# A minibinder for a strand edge and its neighbouring helix

A phenylalanine on one of the target's helices is the landmark of this site, with an exposed β-strand edge running alongside. The target is a putative pterin-4-alpha-carbinolamine dehydratase from Paraoerskovia marina, and the binder is a 64-residue miniprotein. The effect of each mutation is inferred from modelling, so structures and outcomes alike are computed, not measured.

Target sequence: MADTADTADGRMTSETFLAEVGTPNWSVVDGRARAVFATGTFATGLHFVALVGERAEAAGHHPDLELRYPEVVVSLVTHDVGGLTTKDVRLAQEISTVAAGLGIQARAAGASAVPPSPAET

Starting binder: SLRLRKDEARTVTLPPGVPFDIAGTRLVWDEREHTLYIRRFSGLRLEAEPISDDGSLRIRFRPN

Predicted complex (target, then binder):
């Protein structure tokens, strides 16, 4: 059974996404790519977020982010297809490059739990 | 929710839980979780100030 990318709508399997992104800090959770970056302070997190935004603007593809004091969580999906595409692969790679350039450690895949938001109860 | 023009330098105070929309991006400050949620981030330059006594977050947006 092939769970590889489906070129008809550009959606790819989790396995294909992870192979193409090429770094172990990215994971796929509920059809979204996710990575956690140990930015250490809110100010460093904002700086990282700003640089991520420059890559997103250049790519025409917009991530979701959670900025916390010790870390930034990045989440990627292509809404048009309800899954992951090459746009997500490319942006994930750019974001990892930004982190590496700033000396920001990427946490192991799946290491950060996303807490439930109290505002959504 | 409020909307600001993307090419203006602005400082915004985000009260906890109140959505703020700018340039297609939505920001929500969750003071209890100390988390700024950023949805569909469009690449604005952001700077933060210390959290206010009332739990609000000040964010400065800068133009390109």
């Amino acid at each position: 059974m092939a769970d590889t990318a489906d070129t008809a709508d550009g959606r790819m399997t989790s396995e294909t996404f992870l192979a193409e992104v090429g770094t172990p800090n990215w994971s796929v959770v509920d059809g979204r790519a996710r990575a956690v970056f140990a930015t250490g302070t809110f100010a460093t997190g904002l700086h990282f977020v700003a640089l991520v935004g420059e890559r997103a603007e250049a790519a025409g593809h917009h991530p979701d982010l959670e900025l916390r004091y010790p870390e930034v969580v990045v989440s990627l999906v292509t809404h048009d297809v309800g899954g992951l595409t090459t746009k997500d692969v490319r942006l994930a790679q750019e974001i990892s490059t930004v982190a590496a350039g700033l000396g920001i450690q990427a946490r192991a895949a799946g290491a950060s739990a996303v807490p439930p938001s109290p505002a959504e109860t | 929710s409020l909307r600001l023009r993307k090419d203006e330098a602005r400082t915004v105070t985000l009260p906890p839980g109140v959505p703020f929309d700018i340039a297609g991006t939505r920001l929500v400050w969750d003071e209890r979780e100390h988390t700024l949620y950023i949805r569909r981030f469009s690449g604005l330059r952001l700077e933060a100030e210390p959290i206010s006594d009332d739990g609000s977050l000040r964010i400065r947006f800068r133009p390109n």

In the starting model, the binder's fourth strand and the following loop pair with the target's backbone from Pro63 to Leu67. The landmark, target Phe42, meets binder Trp29, Ala48 and Leu57. Each variant mutates the running best, which at first is the starting binder.

## The paired strand and its surroundings

What does p.Ile38Asn, in the binder's fourth strand, do to the complex?

Result: Predicted affinity falls sharply. Ile38 rests against target Val49 and Leu65 and shares a backbone hydrogen bond with Leu65. With asparagine, the model finds no reliable placement for the binder. A polar amide is probably a poor match for this hydrophobic patch.

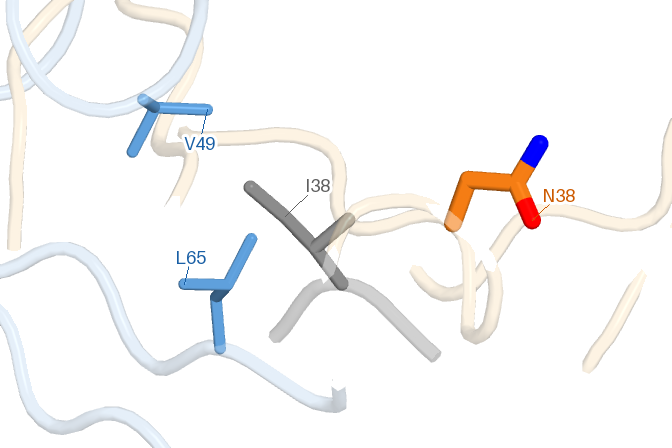
The p.Ile38Asn variant is overlaid on the earlier pose beside target Val49 and Leu65, with the old side chain gray, the new one orange and target residues blue. Only one of the repeated predictions is pictured each time, with dashes for its possible hydrogen bonds; the discussion ignores those that don't recur across predictions.

How does p.Arg39Val, one position along, fare?

Result: Predicted binding is essentially unchanged, and Arg39 stays. The arginine only grazes target Pro63 and Asp64, whereas valine lies against Ala119 in the target's tail. Binder Arg45 loses its salt bridge to target Glu54, and binder Leu46 and Ala48 leave target Leu46, at no evident net cost.

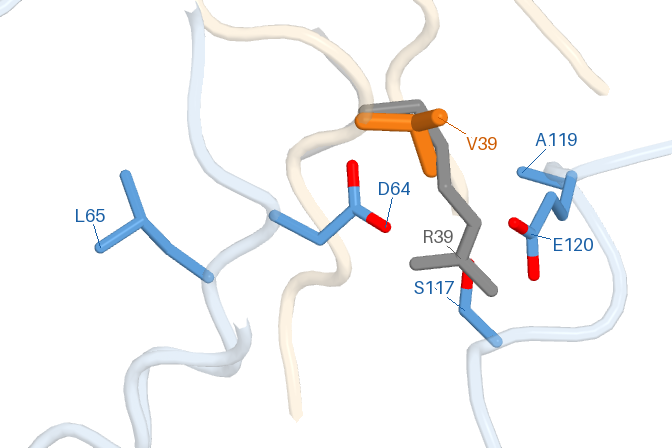
The p.Arg39Val site is shown with target Asp64, Leu65, Ser117, Ala119 and Glu120.

What follows from p.Ser42Ala, in the loop after that strand?

Result: The variant performs about the same in silico and is not kept. Both serine and alanine just brush target Glu57 and His62, so the hydroxyl seems to add little.

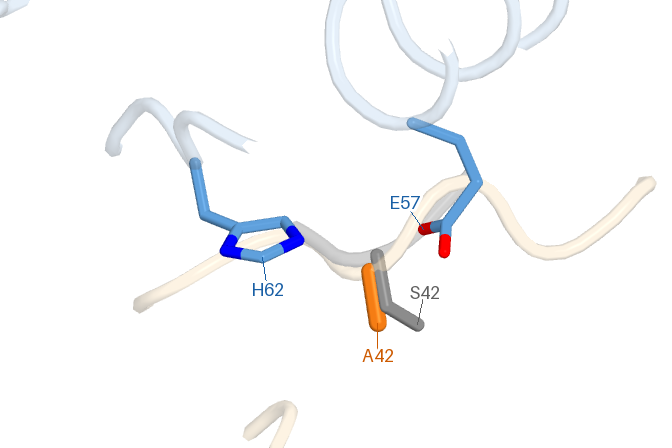
The p.Ser42Ala mutation appears beside target Glu57 and His62.

What happens when the fourth strand takes p.Thr35Ser/p.Ile38Val?

Result: The pair is predicted to destabilize the complex severely. Binder Thr35 sits against target Glu66 and Arg68 and hydrogen-bonds to the arginine, while serine only skims Leu67 and Arg68. Val38 holds on to target Leu65 but no longer reaches Val49. The binder's Arg45 salt bridge and the contact of its Ala48 with target Leu46 also go. Each mutation removes one carbon and plausibly loosens the fit, though their shares cannot be separated.

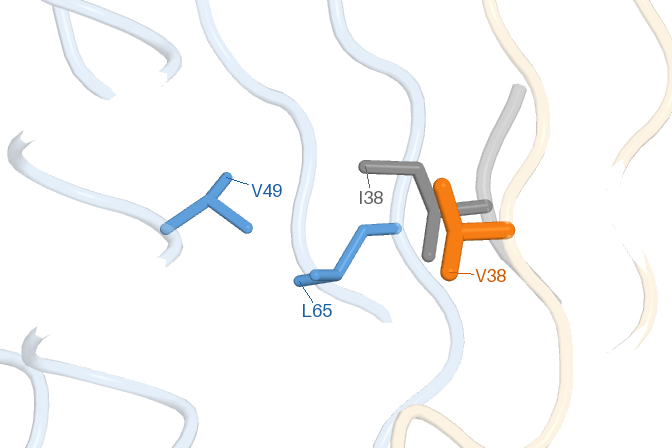
The p.Ile38Val mutation is drawn with target Val49 and Leu65.

Does p.Asp30Asn, in the third strand, make a difference?

Result: Predicted affinity holds level, and the running best stands. Aspartate makes only a glancing contact with target Pro118, and asparagine makes no lasting one. Binder His34 settles against target Tyr69 without an apparent payoff.

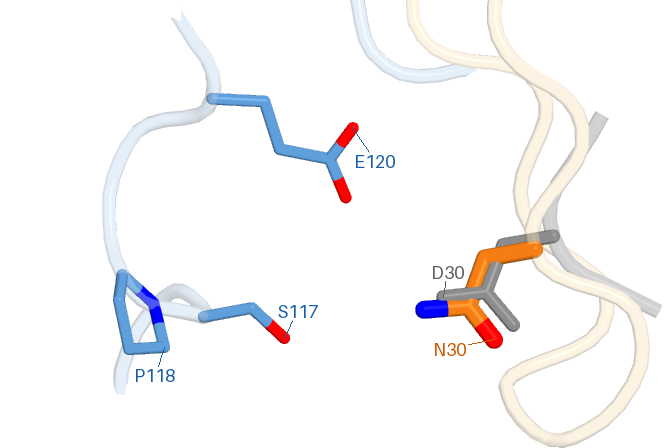
The p.Asp30Asn site is shown near target Ser117, Pro118 and Glu120.

What is the effect of p.Leu36Phe, back in the fourth strand?

Result: This variant is predicted to bind far worse. Binder Leu36 meets target Leu67 through both side-chain packing and a backbone hydrogen bond. Phenylalanine leaves the model without a trustworthy pose. It is still hydrophobic, so the likely trouble is a rigid ring too bulky for the space.

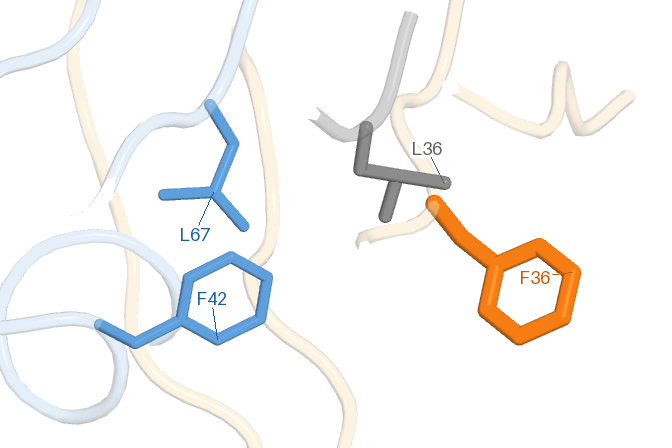
The p.Leu36Phe variant is laid onto the earlier pose beside target Phe42 and Leu67.

## The helical face and the rim

How does p.Leu46Val/p.Leu57Phe, in the fifth and sixth strands, compare?

Result: It underperforms in silico. Binder position 46 still touches target Leu46, position 57 still touches target Phe42, and binder Arg39 even gains a salt bridge to target Asp64. The contacts do not explain the decline, although either new side chain may fit the helix less well.

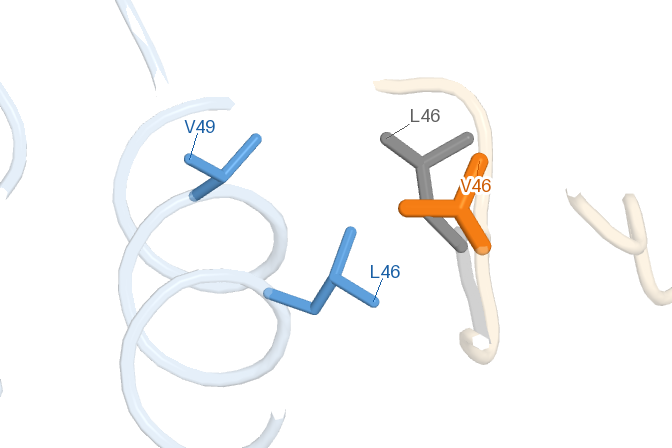
The binder's p.Leu46Val mutation is shown with target Leu46 and Val49.

What does p.Ser42Asp bring to the loop?

Result: Predicted affinity falls. Like serine, aspartate grazes target Glu57 and His62, and it also brushes Gly53. Since neutral alanine is tolerated here, a negative charge near Glu57 is a plausible cause. New contacts from binder Val28 and Arg39 to the target's tail do not make up the difference.

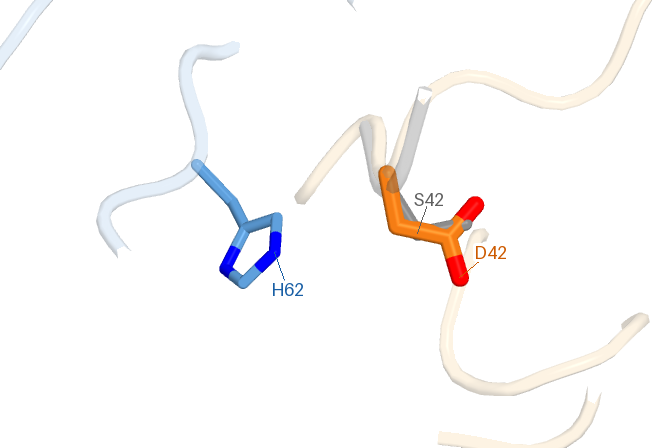
The p.Ser42Asp mutation is drawn beside target His62.

How does p.Asp30Gln play out in the third strand?

Result: Predicted binding hardly moves, so Asp30 remains. Glutamine gives up the faint touch on target Pro118, and binder Ala48 slips off target Leu46. With both amides tolerated, the charge at this position appears unimportant.

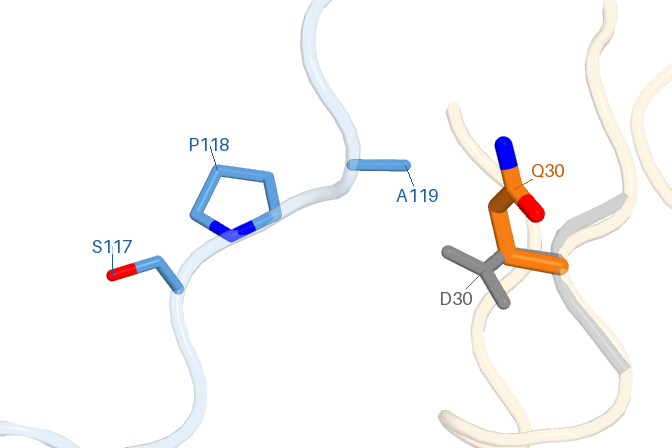
The p.Asp30Gln site appears with target Ser117, Pro118 and Ala119.

What about p.Asp54Thr, in the loop between the fifth and sixth strands?

Result: The mutation is predicted to stabilize the complex, and the variant becomes the running best. Neither residue keeps contact with the target. Elsewhere, binder Pro50 comes to rest on target Tyr69, while binder Leu46 leaves target Leu46 and binder Ala48 leaves target Phe42. The effect seems indirect, perhaps arising from loop shape or the removal of a negative charge.

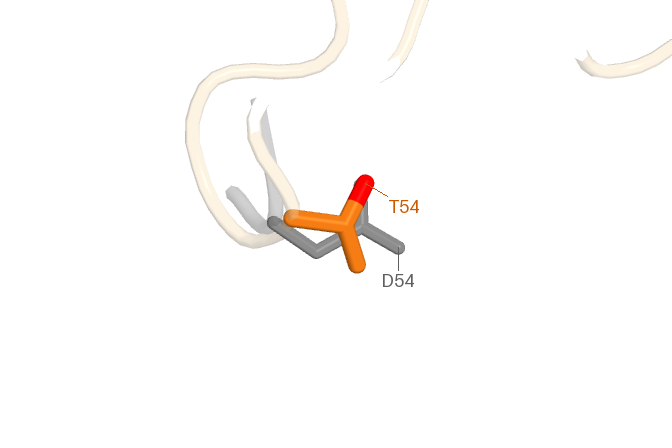
The p.Asp54Thr site is shown, with no target residue near enough to draw.

With Thr54 in place, what does p.His34Glu do in the fourth strand?

Result: In silico the variant ties with the running best, and His34 is retained. Histidine lightly touches target Leu67, Arg68 and Tyr69. Glutamate lies more firmly against Tyr69, but binder Pro50 loses that same ring, so one contact may simply replace another.

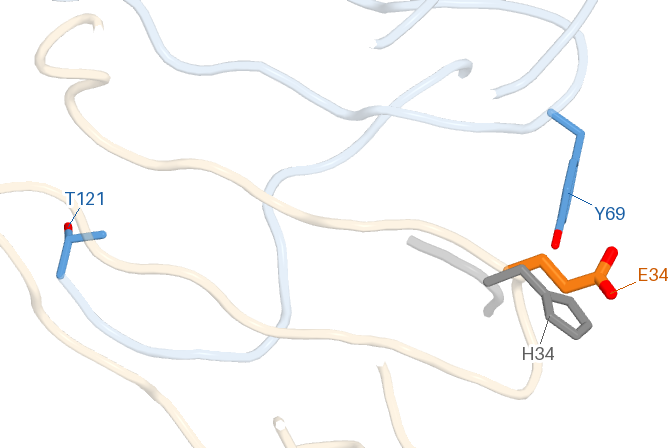
The p.His34Glu mutation is shown with target Tyr69 and Thr121.

## Between strand and helix, and the outer strands

What comes of p.Ala23Asn/p.Phe41Met, in separate binder loops?

Result: This variant is predicted to bind better, and both mutations enter the running best. Position 23 stays clear of the target. Met41 takes over phenylalanine's contacts with target Val49, Gly53, Pro63 and Leu65, including the backbone hydrogen bond to Pro63. Binder Gly43 gains a backbone hydrogen bond to target Glu57, and binder Ile38 and Leu46 regain target Val49 and Leu46, respectively. Flexible methionine may let the loop seat more closely, but neither mutation is tested alone.

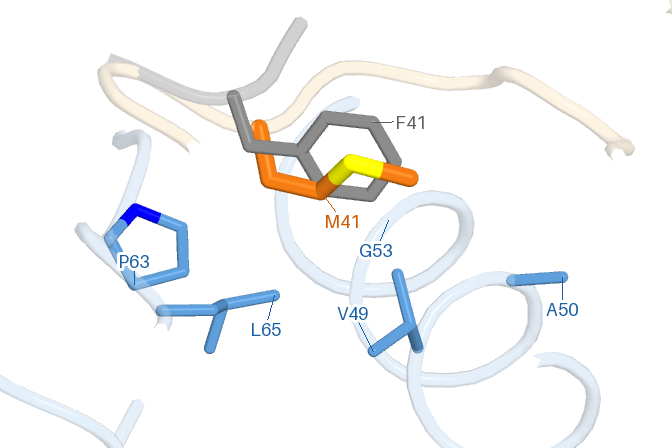
The p.Phe41Met mutation is drawn among target Val49, Ala50, Gly53, Pro63 and Leu65.

How does the fourth strand respond to p.Tyr37Arg?

Result: Predicted affinity stays about where it was, and Tyr37 is kept. Arginine preserves the packing against target Glu66 and adds a salt bridge to it, but also approaches the positive target Arg68. Attraction and repulsion may roughly cancel.

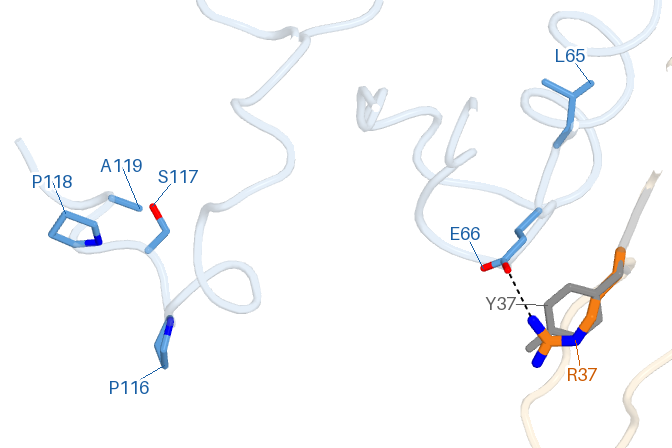
The p.Tyr37Arg mutation is shown with target Leu65, Glu66 and the stretch from Pro116 to Ala119.

What happens with p.Arg26Ile/p.Met41Lys, in the third strand and the loop after the fourth?

Result: The variant underperforms by a wide margin in silico. Position 26 has no stable target contact before or after. Lys41 keeps none of methionine's contacts, the binder shifts, and its Arg40 loses the backbone hydrogen bond to target Pro63. The cost of burying a charge in a hydrophobic pocket is the likeliest explanation, though Ile26 could contribute.

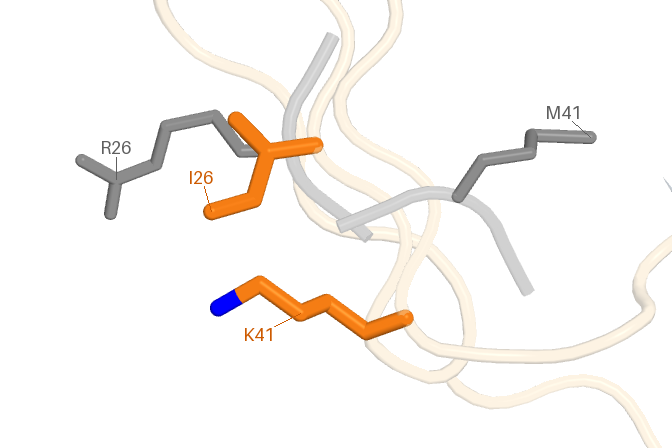
The p.Arg26Ile/p.Met41Lys sites are shown with the old binder laid onto the new pose and no target residue close enough to draw.

How does p.Val28Leu/p.Leu57Val, in the third and sixth strands, turn out?

Result: The pair is predicted to destabilize the complex. Position 28 remains off the target, and Val57 still touches target Phe42, so the contacts offer no clear reason. Both variants that replace binder Leu57 do worse, hinting that its shape matters, but each carries a second mutation.

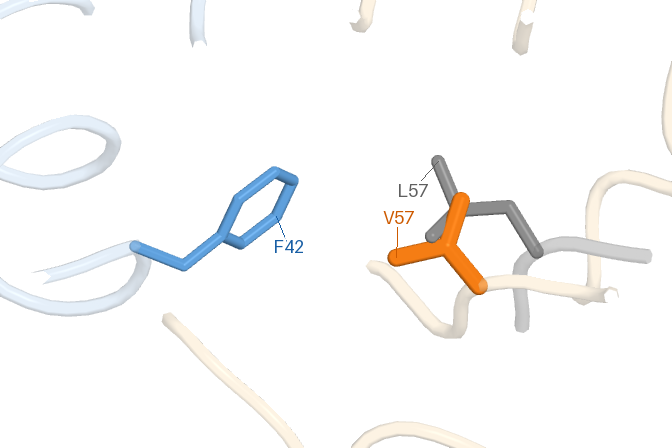
The p.Leu57Val mutation appears beside target Phe42.

What does p.Phe61Ile do in the sixth strand?

Result: It outperforms the running best in silico and takes its place. Neither side chain has a steady hold on the target, but binder Asn64 now lies against target Glu54. Isoleucine favors β-strands and may reposition the binder's C-terminal end.

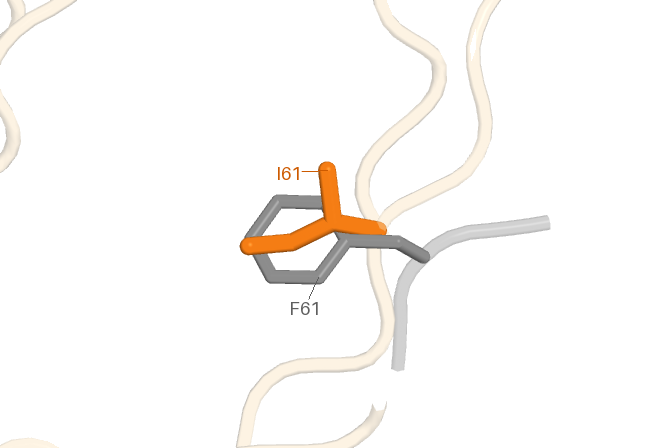
The p.Phe61Ile site is shown, with no target residue within drawing range.

## What this target wants

The best design overall carries p.Ala23Asn/p.Phe41Met/p.Asp54Thr/p.Phe61Ile. It is predicted to bind far better than the starting binder, and its interface is modelled with confidence.

Final binder: SLRLRKDEARTVTLPPGVPFDINGTRLVWDEREHTLYIRRMSGLRLEAEPISDTGSLRIRIRPN

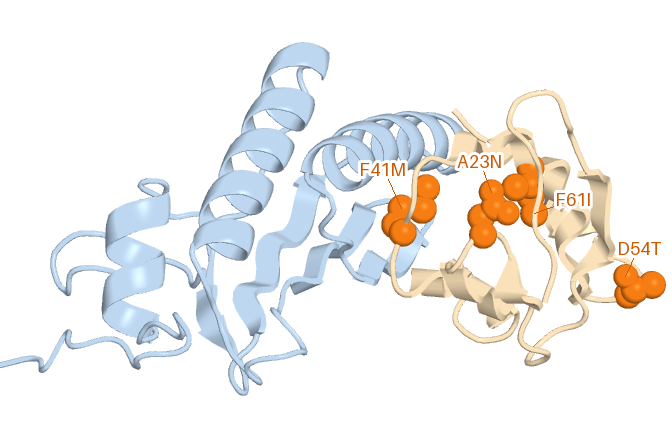
The whole final complex is shown with the target pale blue, the binder pale orange and side chains that differ from the start as orange spheres.

The predictions favor a binder that pairs its backbone with target Pro63 to Leu67 and fits hydrophobic side chains closely beside that pairing. On the binder, this means leucine at 36 against target Leu67, isoleucine at 38 against target Val49 and Leu65, and methionine or phenylalanine at 41 between the target's strand and helix. Binder Thr35 supplies a hydrogen bond to target Arg68, and binder Trp29, never varied here, covers target Phe42. Leucine is the safer choice at binder position 57.

Binder positions 30, 34, 37 and 39 tolerate the substitutions tried, and position 42 suits a small neutral residue. Threonine at 54 and isoleucine at 61 improve predicted binding without steady target contacts of their own. The models argue against an aromatic ring at 36, a polar residue at 38, trimming 35 and 38 together, an acid at 42 and, probably, a charge at 41.